Designing an antibody Fv against a bacterial cupin

The surface this antibody covers on its target, a bacterial cupin, is made mostly of loops and strands, with acidic and basic side chains lying among prolines and aromatic rings.

Target sequence: MVRAEELRWEDCSAALPRGPKCATLEGDRTVANVPFTYRLKIPDGYHIPPHVHPADGHLTVITGTLNIGWGDKFDVKATKPMPAGSFIVIPRGARHFYWTQGETIVQSHGIGPWGVTYVNPADDPRKR

Starting Fv: VH: QITLKESGPTLVKPTQTLTLTCTVSGFSLDIYAVHWIRQPPGKALEWLGVIWLNGSTGYNAAFMSRLTITKDNSKNQVVLTMNNMDPVDTATYYCARYTFGMEPNSYWGQGTLVTVSS VL: DIQMTQSPSSLSASVGDRVTITCKASQDIDDRLAWYQQKPGKAPKLLIYDAKTLKTGVPDRFSGSGYGTDFTFTISSLQPEDIATYFCQQLKSYPYTFGQGTKLEIK

Predicted complex (target, then binder):
Amino acid sequence: MVRAEELRWEDCSAALPRGPKCATLEGDRTVANVPFTYRLKIPDGYHIPPHVHPADGHLTVITGTLNIGWGDKFDVKATKPMPAGSFIVIPRGARHFYWTQGETIVQSHGIGPWGVTYVNPADDPRKR
Amino acid sequence: QITLKESGPTLVKPTQTLTLTCTVSGFSLDIYAVHWIRQPPGKALEWLGVIWLNGSTGYNAAFMSRLTITKDNSKNQVVLTMNNMDPVDTATYYCARYTFGMEPNSYWGQGTLVTVSS
Amino acid sequence: DIQMTQSPSSLSASVGDRVTITCKASQDIDDRLAWYQQKPGKAPKLLIYDAKTLKTGVPDRFSGSGYGTDFTFTISSLQPEDIATYFCQQLKSYPYTFGQGTKLEIK
Repeated sequence: MVRAEELRWEDCSAALPRGPKCATLEGDRTVANVPFTYRLKIPDGYHIPPHVHPADGHLTVITGTLNIGWGDKFDVKATKPMPAGSFIVIPRGARHFYWTQGETIVQSHGIGPWGVTYVNPADDPRKR
Repeated sequence: QITLKESGPTLVKPTQTLTLTCTVSGFSLDIYAVHWIRQPPGKALEWLGVIWLNGSTGYNAAFMSRLTITKDNSKNQVVLTMNNMDPVDTATYYCARYTFGMEPNSYWGQGTLVTVSS
Repeated sequence: DIQMTQSPSSLSASVGDRVTITCKASQDIDDRLAWYQQKPGKAPKLLIYDAKTLKTGVPDRFSGSGYGTDFTFTISSLQPEDIATYFCQQLKSYPYTFGQGTKLEIK
């Protein structure tokens, strides 16, 4: 059991542009065929360019609003709001992007391995 | 290169409506939110509200009954409208951009002083 | 709303002195804290973001520290051009509240 006040927040991996904090609730998302659950605490006004994941992502919005869109190009007009309580499955390999209104906490659950690959390699913060 | 500039009247009578325009340059309102902040003379800064990329707004509860923020992305303009002005609303008004990510996270306009008096 | 309590409200120090200003948040704000310098008639100028990261071009005599609720801003060796009012701001949740400010003067 993990109470919300017991979460250990740290900077998320270098795969994301700087800003979000991450907390692991279960598992190790780098390990294949193992369930994982973690939370992201994303700052207000954060946006991430189009990317994909190697596994299905099961996202629940805990607080704030996550605006998510699909495709190869970031386009605010193509995004749909996910306020607190919203749920979505992002299929493996689906090209998506998002931006936030207010500090936004999301919970992600899936089966490893997890990762981020950008549609445009120039958008990868690791490749600077 | 990134600039914000507030413009509008410097004197407003009590009960009148204030309209201020923030003109931005060096960034797109399609991508970045803009915030309004004010500073009464000799007092702390007060956050008023925000307009997001998609045109939706958030307001400080203390002002929300008389505050409207709108924008025109093609003109690079964000507009603050505040109804029923009172002498206590005398302040310098700023627009600002806050960001997270790869770049430093706030840019402020120079501010405009609005005096509310009879 | 998150209240930011800044102290001291005013401070007088000599050139070369170490100056320390504190901000306390009424709730945990992680490292979502900025420090600003404001000179009379001018807009606030960002010095430090995320509690301890210097903005590019800001002299390294300025520094910040803290996480959670207690934050400190330091000028290691005060210079004449540092006469200003200094503010903290939390950027964790709306409304983005500010400290009351610290007016810094040179003796």

All structures and changes in binding described here come from computation, not measurement. Binder residues are marked VH or VL, and numbering runs sequentially along each chain. Each step makes one or more swaps in the reference, meaning the best design so far.

1. Could you check whether VL K92Y gives the target a stronger partner than the starting design? No, it is predicted to give a much weaker one. VL Lys92, in CDR-L3, forms a salt bridge with target Glu103, despite lying near target Lys41. Tyrosine cannot supply that charge, which may be why the variant has no reliable modelled placement.

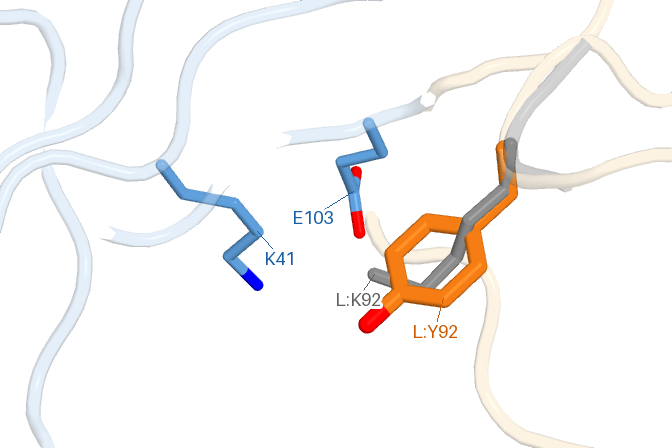
VL K92Y is laid onto the earlier design's pose, with the old side chain gray, the new one orange, and target Lys41 and Glu103 blue. Each close-up shows one of several predicted models, with close polar atoms joined by dashes; some don't hold up in repeat predictions, and the text doesn't count them.

2. Imagine a binder that differs from the reference only by VL K55Q + K92Y. How would its affinity compare? It is predicted to be far lower. VL Lys55, in CDR-L2, has no stable contact with the target, and glutamine there does not make up for losing VL Lys92 and its bridge to target Glu103.

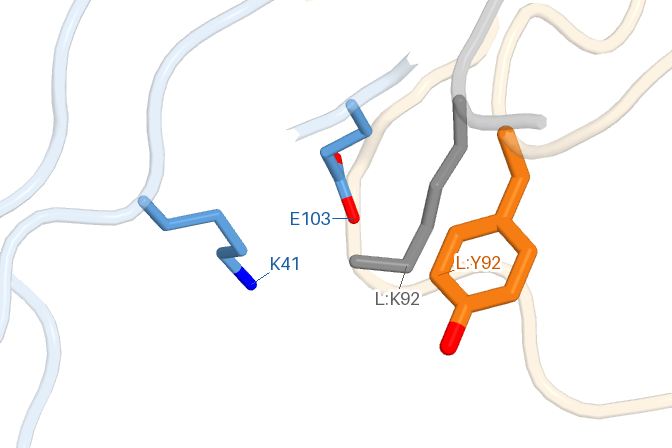
VL K92Y is shown beside target Lys41 and Glu103.

3. What does VL K92L do to affinity? It reduces predicted affinity, though less severely than tyrosine does. Leucine offers a hydrocarbon surface like the lysine stem that rests against target Glu103, yet the bound arrangement becomes uncertain. Both replacements lack the positive charge, which suggests that it matters here.

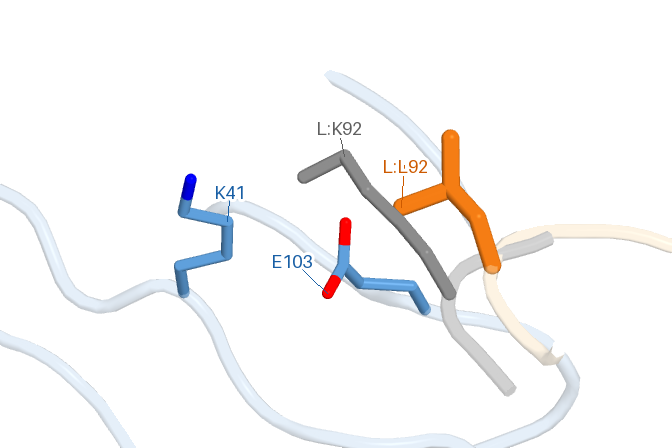
VL K92L is shown with target Lys41 and Glu103.

4. True or false: the VL R32V + K92N variant and the reference bind about equally? False; the variant is predicted to bind far worse. VL Arg32, in CDR-L1, hydrogen-bonds to the backbone of target Gly19, which a valine side chain cannot do. The salt bridge from VL Lys92 goes too, so the two costs cannot be separated.

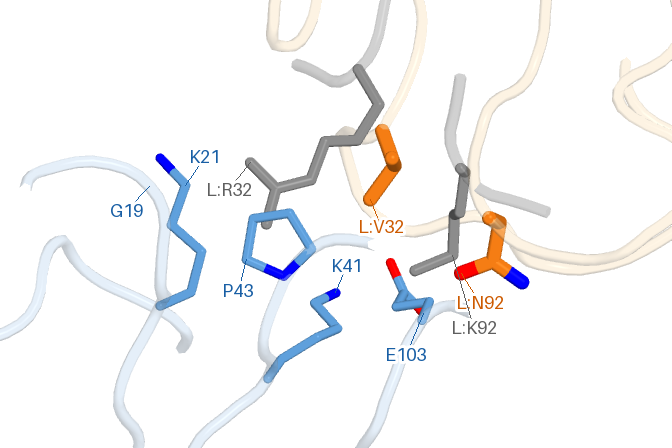
VL R32V + K92N is shown among target Gly19, Lys21, Lys41, Pro43 and Glu103.

5. Does VL R32I + Y94R make a stronger partner? No, a much weaker one is expected. Isoleucine gives up the arginine's bond to target Gly19, while CDR-L3 loses VL Tyr94, which lies against target Asp44 and hydrogen-bonds to it. Arginine could in principle pair with that aspartate, but no dependable complex emerges.

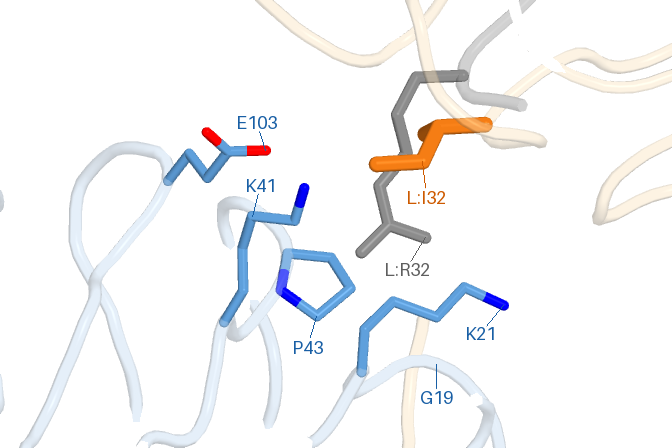
VL R32I is shown with target Gly19, Lys21, Lys41, Pro43 and Glu103.

6. Suppose the only difference is VH S56R + F100I. How does affinity compare? It is computed to be much lower. VH Ser56, in CDR-H2, hydrogen-bonds to target Gln101, and VH Phe100, in CDR-H3, rests on target Pro43 and Asp44. Arginine may be too long for the first site, or isoleucine a poor substitute for a flat ring at the second.

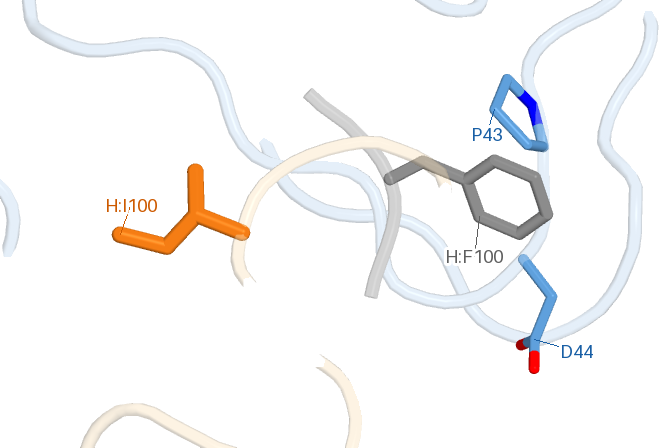
VH F100I is laid onto the earlier design's pose near target Pro43 and Asp44.

7. A basic question: what does VH L53P + E103D do to affinity? It raises predicted affinity, and this variant becomes the reference. VH Pro53, in CDR-H2, sits against target Val76 and Trp99 as leucine does, while neither acid at VH position 103, in CDR-H3, makes a lasting contact. Elsewhere, VH Ile31 gains a backbone hydrogen bond to target His47, and VL Asp31 comes near the like charge of target Asp11. Proline may stiffen its loop helpfully, but neither swap is tested alone.

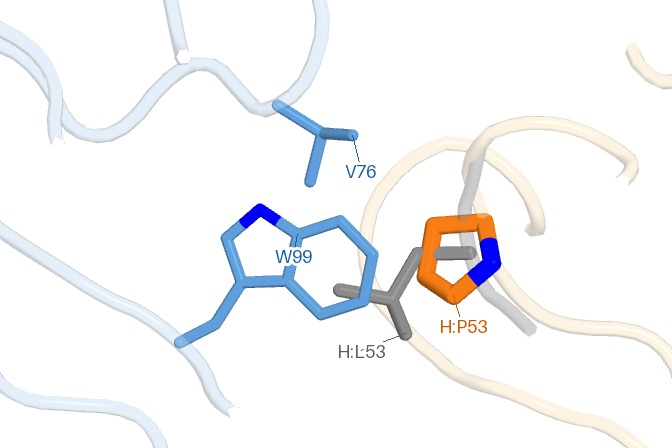
VH L53P is shown beside target Val76 and Trp99.

8. The claim is that VL D31W leaves binding about the same. Is it true? No, modelled binding is far worse. VL Asp31, in CDR-L1, forms a salt bridge with target Lys21. Tryptophan would relieve any repulsion from target Asp11, but the lost bridge or the added bulk apparently costs more.

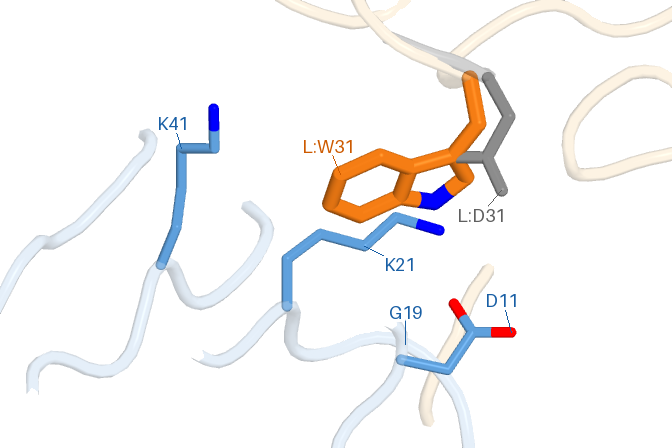
VL D31W is laid onto the earlier design's pose among target Asp11, Gly19, Lys21 and Lys41.

9. Would VH P53F + M102H give the target a stronger partner? No, the prediction is a far weaker one. VH Pro53 fits against target Val76 and Trp99, whereas VH Met102, in CDR-H3, only grazes target Pro17. Phenylalanine may crowd a site that accepts leucine and proline, though histidine could also be responsible.

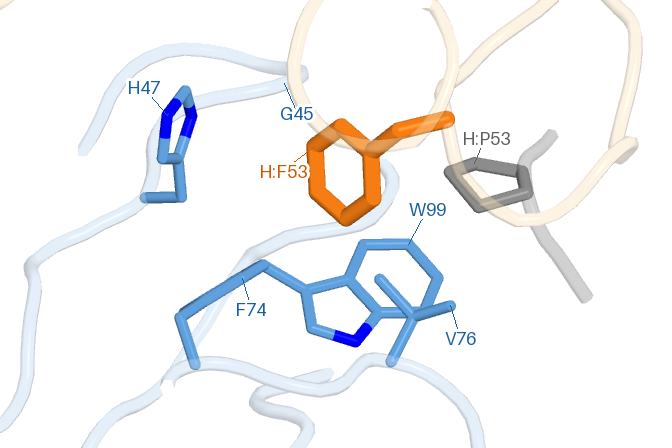
VH P53F is shown with target Gly45, His47, Phe74, Val76 and Trp99.

10. Picture the reference with only VL Y96F changed. Where does its affinity stand? It is predicted to be much lower. VL Tyr96, in CDR-L3, hydrogen-bonds to target Asp44, and phenylalanine keeps the ring while removing just the hydroxyl. This reference therefore seems to depend on that donor to the aspartate.

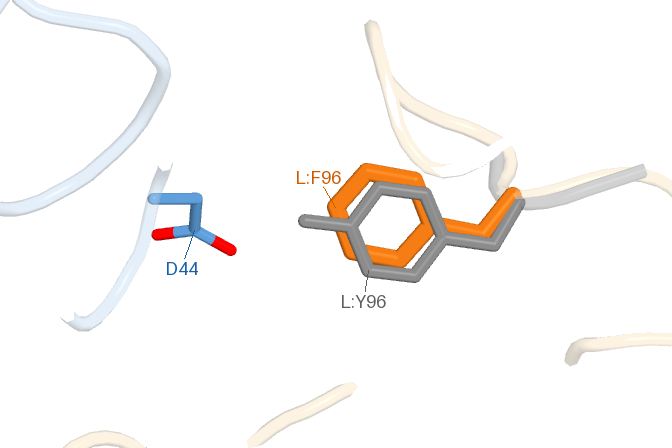
VL Y96F is laid onto the earlier design's pose beside target Asp44.

11. What happens to affinity with VH D30T + VL K92L? Computed affinity falls sharply. VH Asp30, in CDR-H1, pairs with target Lys77, and VL Lys92 with target Glu103; neutral replacements can form neither salt bridge. The leucine is already unfavorable alone in step 3, and threonine may add to the loss.

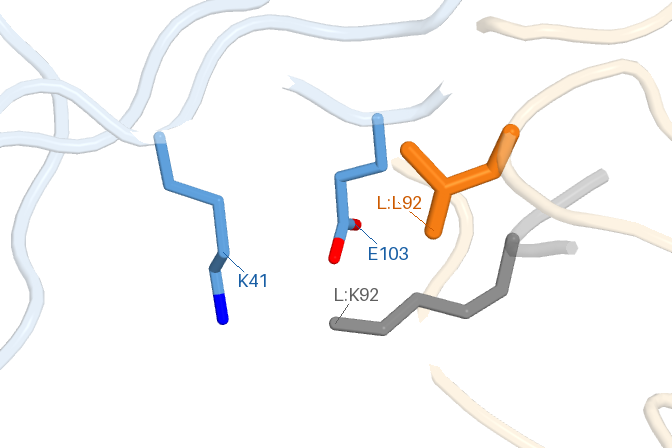
VL K92L is shown near target Lys41 and Glu103.

12. The VH I31H + VL D50E variant binds about as well as the reference: true or false? False; it is expected to bind much worse. VH Ile31, in CDR-H1, has a backbone hydrogen bond to target His47, and VL Asp50, in CDR-L2, a salt bridge to target Arg18. Both could in principle survive these swaps, so the contacts do not readily explain the result.

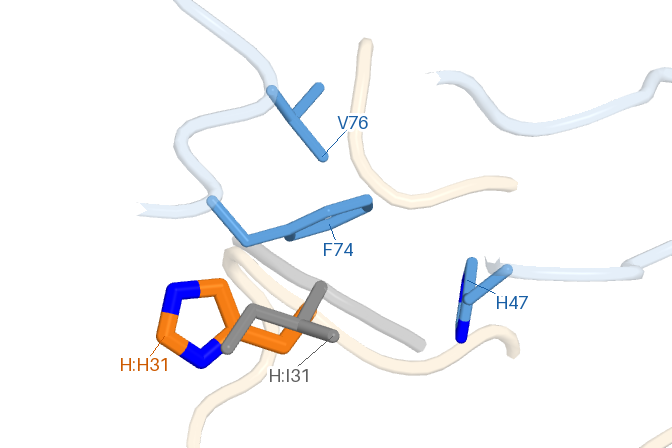
VH I31H is laid onto the earlier design's pose near target His47, Phe74 and Val76.

13. Can you tell whether VL D30Y makes a stronger partner? It is predicted to make a far weaker one. VL Asp30, in CDR-L1, bridges to target Lys41 while lying near the like charge of target Glu103. A bulky, neutral tyrosine removes both attraction and repulsion, and the attraction may well count for more.

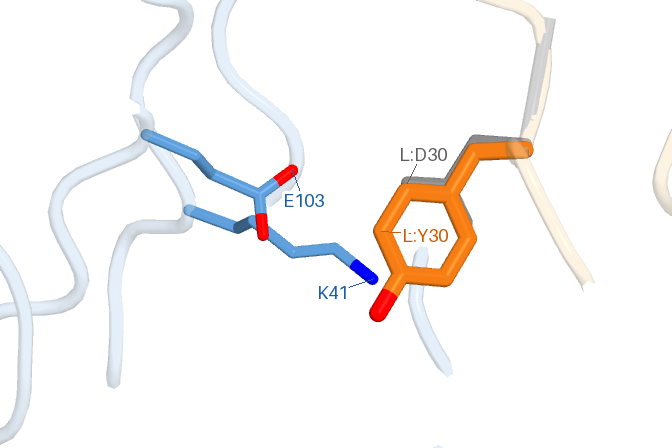
VL D30Y is laid onto the earlier design's pose beside target Lys41 and Glu103.

14. Imagine changing only VH A33Q. How would affinity compare? It is predicted to be far higher, and the swap is carried into a new reference. VH Ala33, in CDR-H1, has no regular contact with the target, but glutamine reaches target Asp44 and hydrogen-bonds to it. A neutral amide suits a carboxylate, and this added bond probably explains the gain.

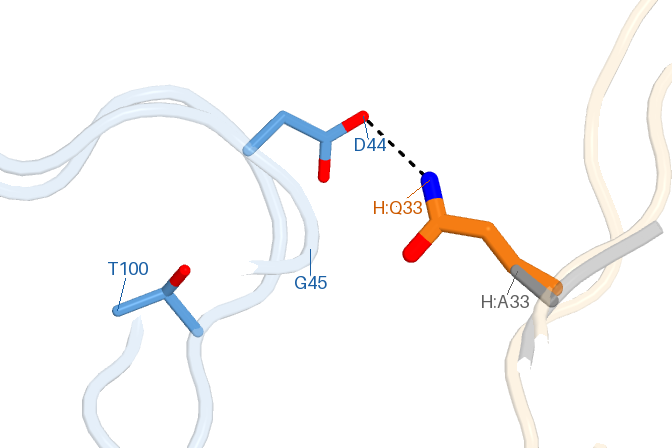
VH A33Q is shown with target Asp44, Gly45 and Thr100.

15. How does VH M102L + VL D30E affect affinity? It reduces modelled affinity. VH Met102 now rests against target Pro17, whereas the branched leucine only brushes target Pro17, Arg18 and Arg128. VL Glu30 keeps the bridge to target Lys41, but among other shifts, VL Arg32 loses its contact with target Pro43. Looser packing is a plausible cause, although either swap could contribute.

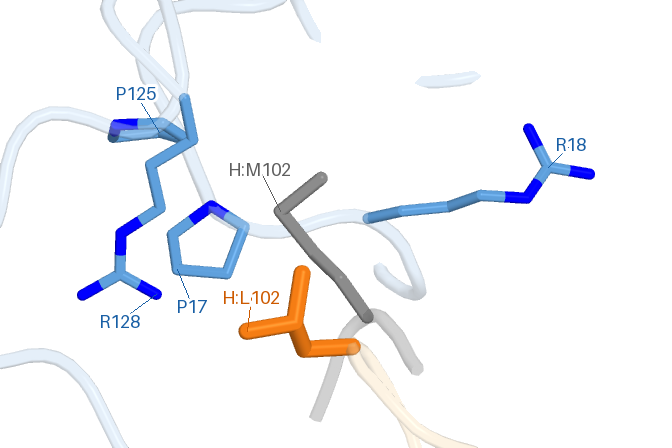
VH M102L is shown among target Pro17, Arg18, Pro125 and Arg128.

16. Is it true that the VH Q33Y + VL Y94E variant and the reference bind about equally? No, the variant is predicted to bind far worse. VH Gln33 and VL Tyr94 both hydrogen-bond to target Asp44. Tyrosine may not fit where glutamine does, and glutamate would bring acid close to acid, but the modelled complex is too uncertain to confirm either idea.

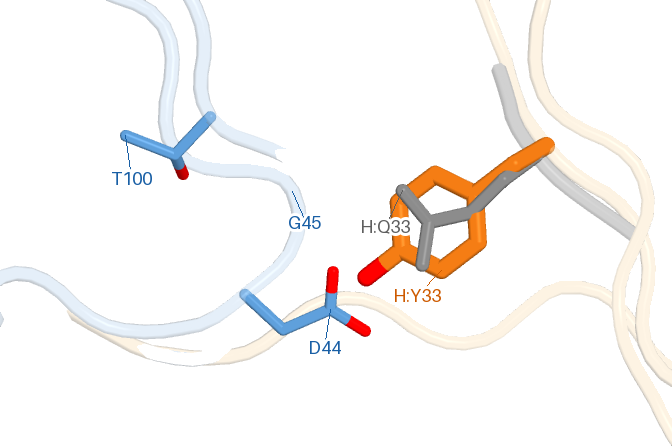
VH Q33Y is laid onto the earlier design's pose near target Asp44, Gly45 and Thr100.

17. Could you check whether VH F100Y + VL Y96N gives the target a stronger partner? Yes, it is predicted to, and both swaps are kept. In the reference, VH Phe100 only skims target Gly45, Tyr46 and His47; VH Tyr100 settles against target Arg18, Gly19 and Pro43. VL Asn96 gives up the bond to target Asp44, but VH Trp52 gains packing there, VH Thr99 bonds to the backbone of target Gly45, and VH Pro104 meets target Arg18. These contacts, along with VH Gln33, may explain why losing the hydroxyl is tolerated here and not in step 10. Neither swap can be credited alone.

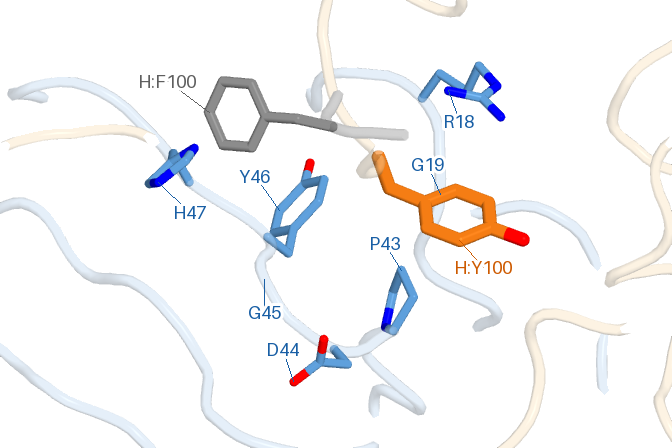
VH F100Y is shown with target Arg18, Gly19 and Pro43 through His47.

The best design overall comes from step 17. It carries VH A33Q + L53P + F100Y + E103D and VL Y96N, and is predicted to bind far better than the starting Fv, with a confidently modelled interface.

Final Fv: VH: QITLKESGPTLVKPTQTLTLTCTVSGFSLDIYQVHWIRQPPGKALEWLGVIWPNGSTGYNAAFMSRLTITKDNSKNQVVLTMNNMDPVDTATYYCARYTYGMDPNSYWGQGTLVTVSS VL: DIQMTQSPSSLSASVGDRVTITCKASQDIDDRLAWYQQKPGKAPKLLIYDAKTLKTGVPDRFSGSGYGTDFTFTISSLQPEDIATYFCQQLKSYPNTFGQGTKLEIK

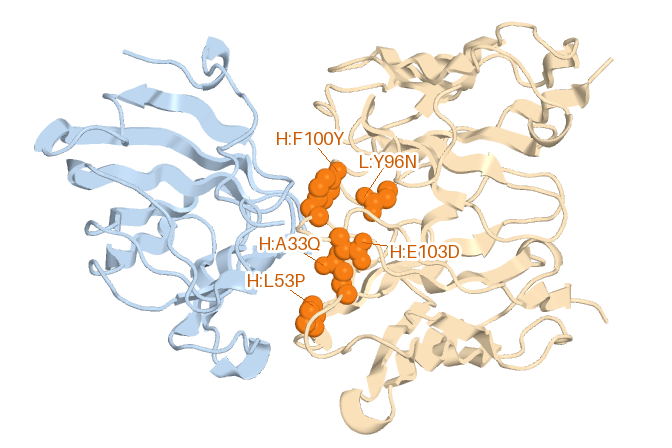
The whole final complex is shown with the target pale blue, the binder pale orange, and side chains that differ from the start as orange spheres.

What does this target want from a binder? The predictions favor neutral hydrogen-bond donors around target Asp44, supplied by VH Gln33, VH Trp52 and VL Tyr94. They also favor matched charges: VL Asp30 with target Lys41, VL Asp31 with target Lys21, and VL Lys92 with target Glu103. On the less direct evidence of combined swaps, they favor keeping VL Asp50 against target Arg18 and VL Arg32 against the backbone of target Gly19.

For packing, again judged from combined swaps, the preferred designs have a compact VH Pro53 against target Val76 and Trp99, an aromatic VH Tyr100 against target Arg18, Gly19 and Pro43, and a flexible VH Met102 against target Pro17. The predictions argue against trading a salt bridge for an aromatic or hydrophobic side chain, even where a like charge is nearby, and against removing a donor to target Asp44 without other contacts to compensate.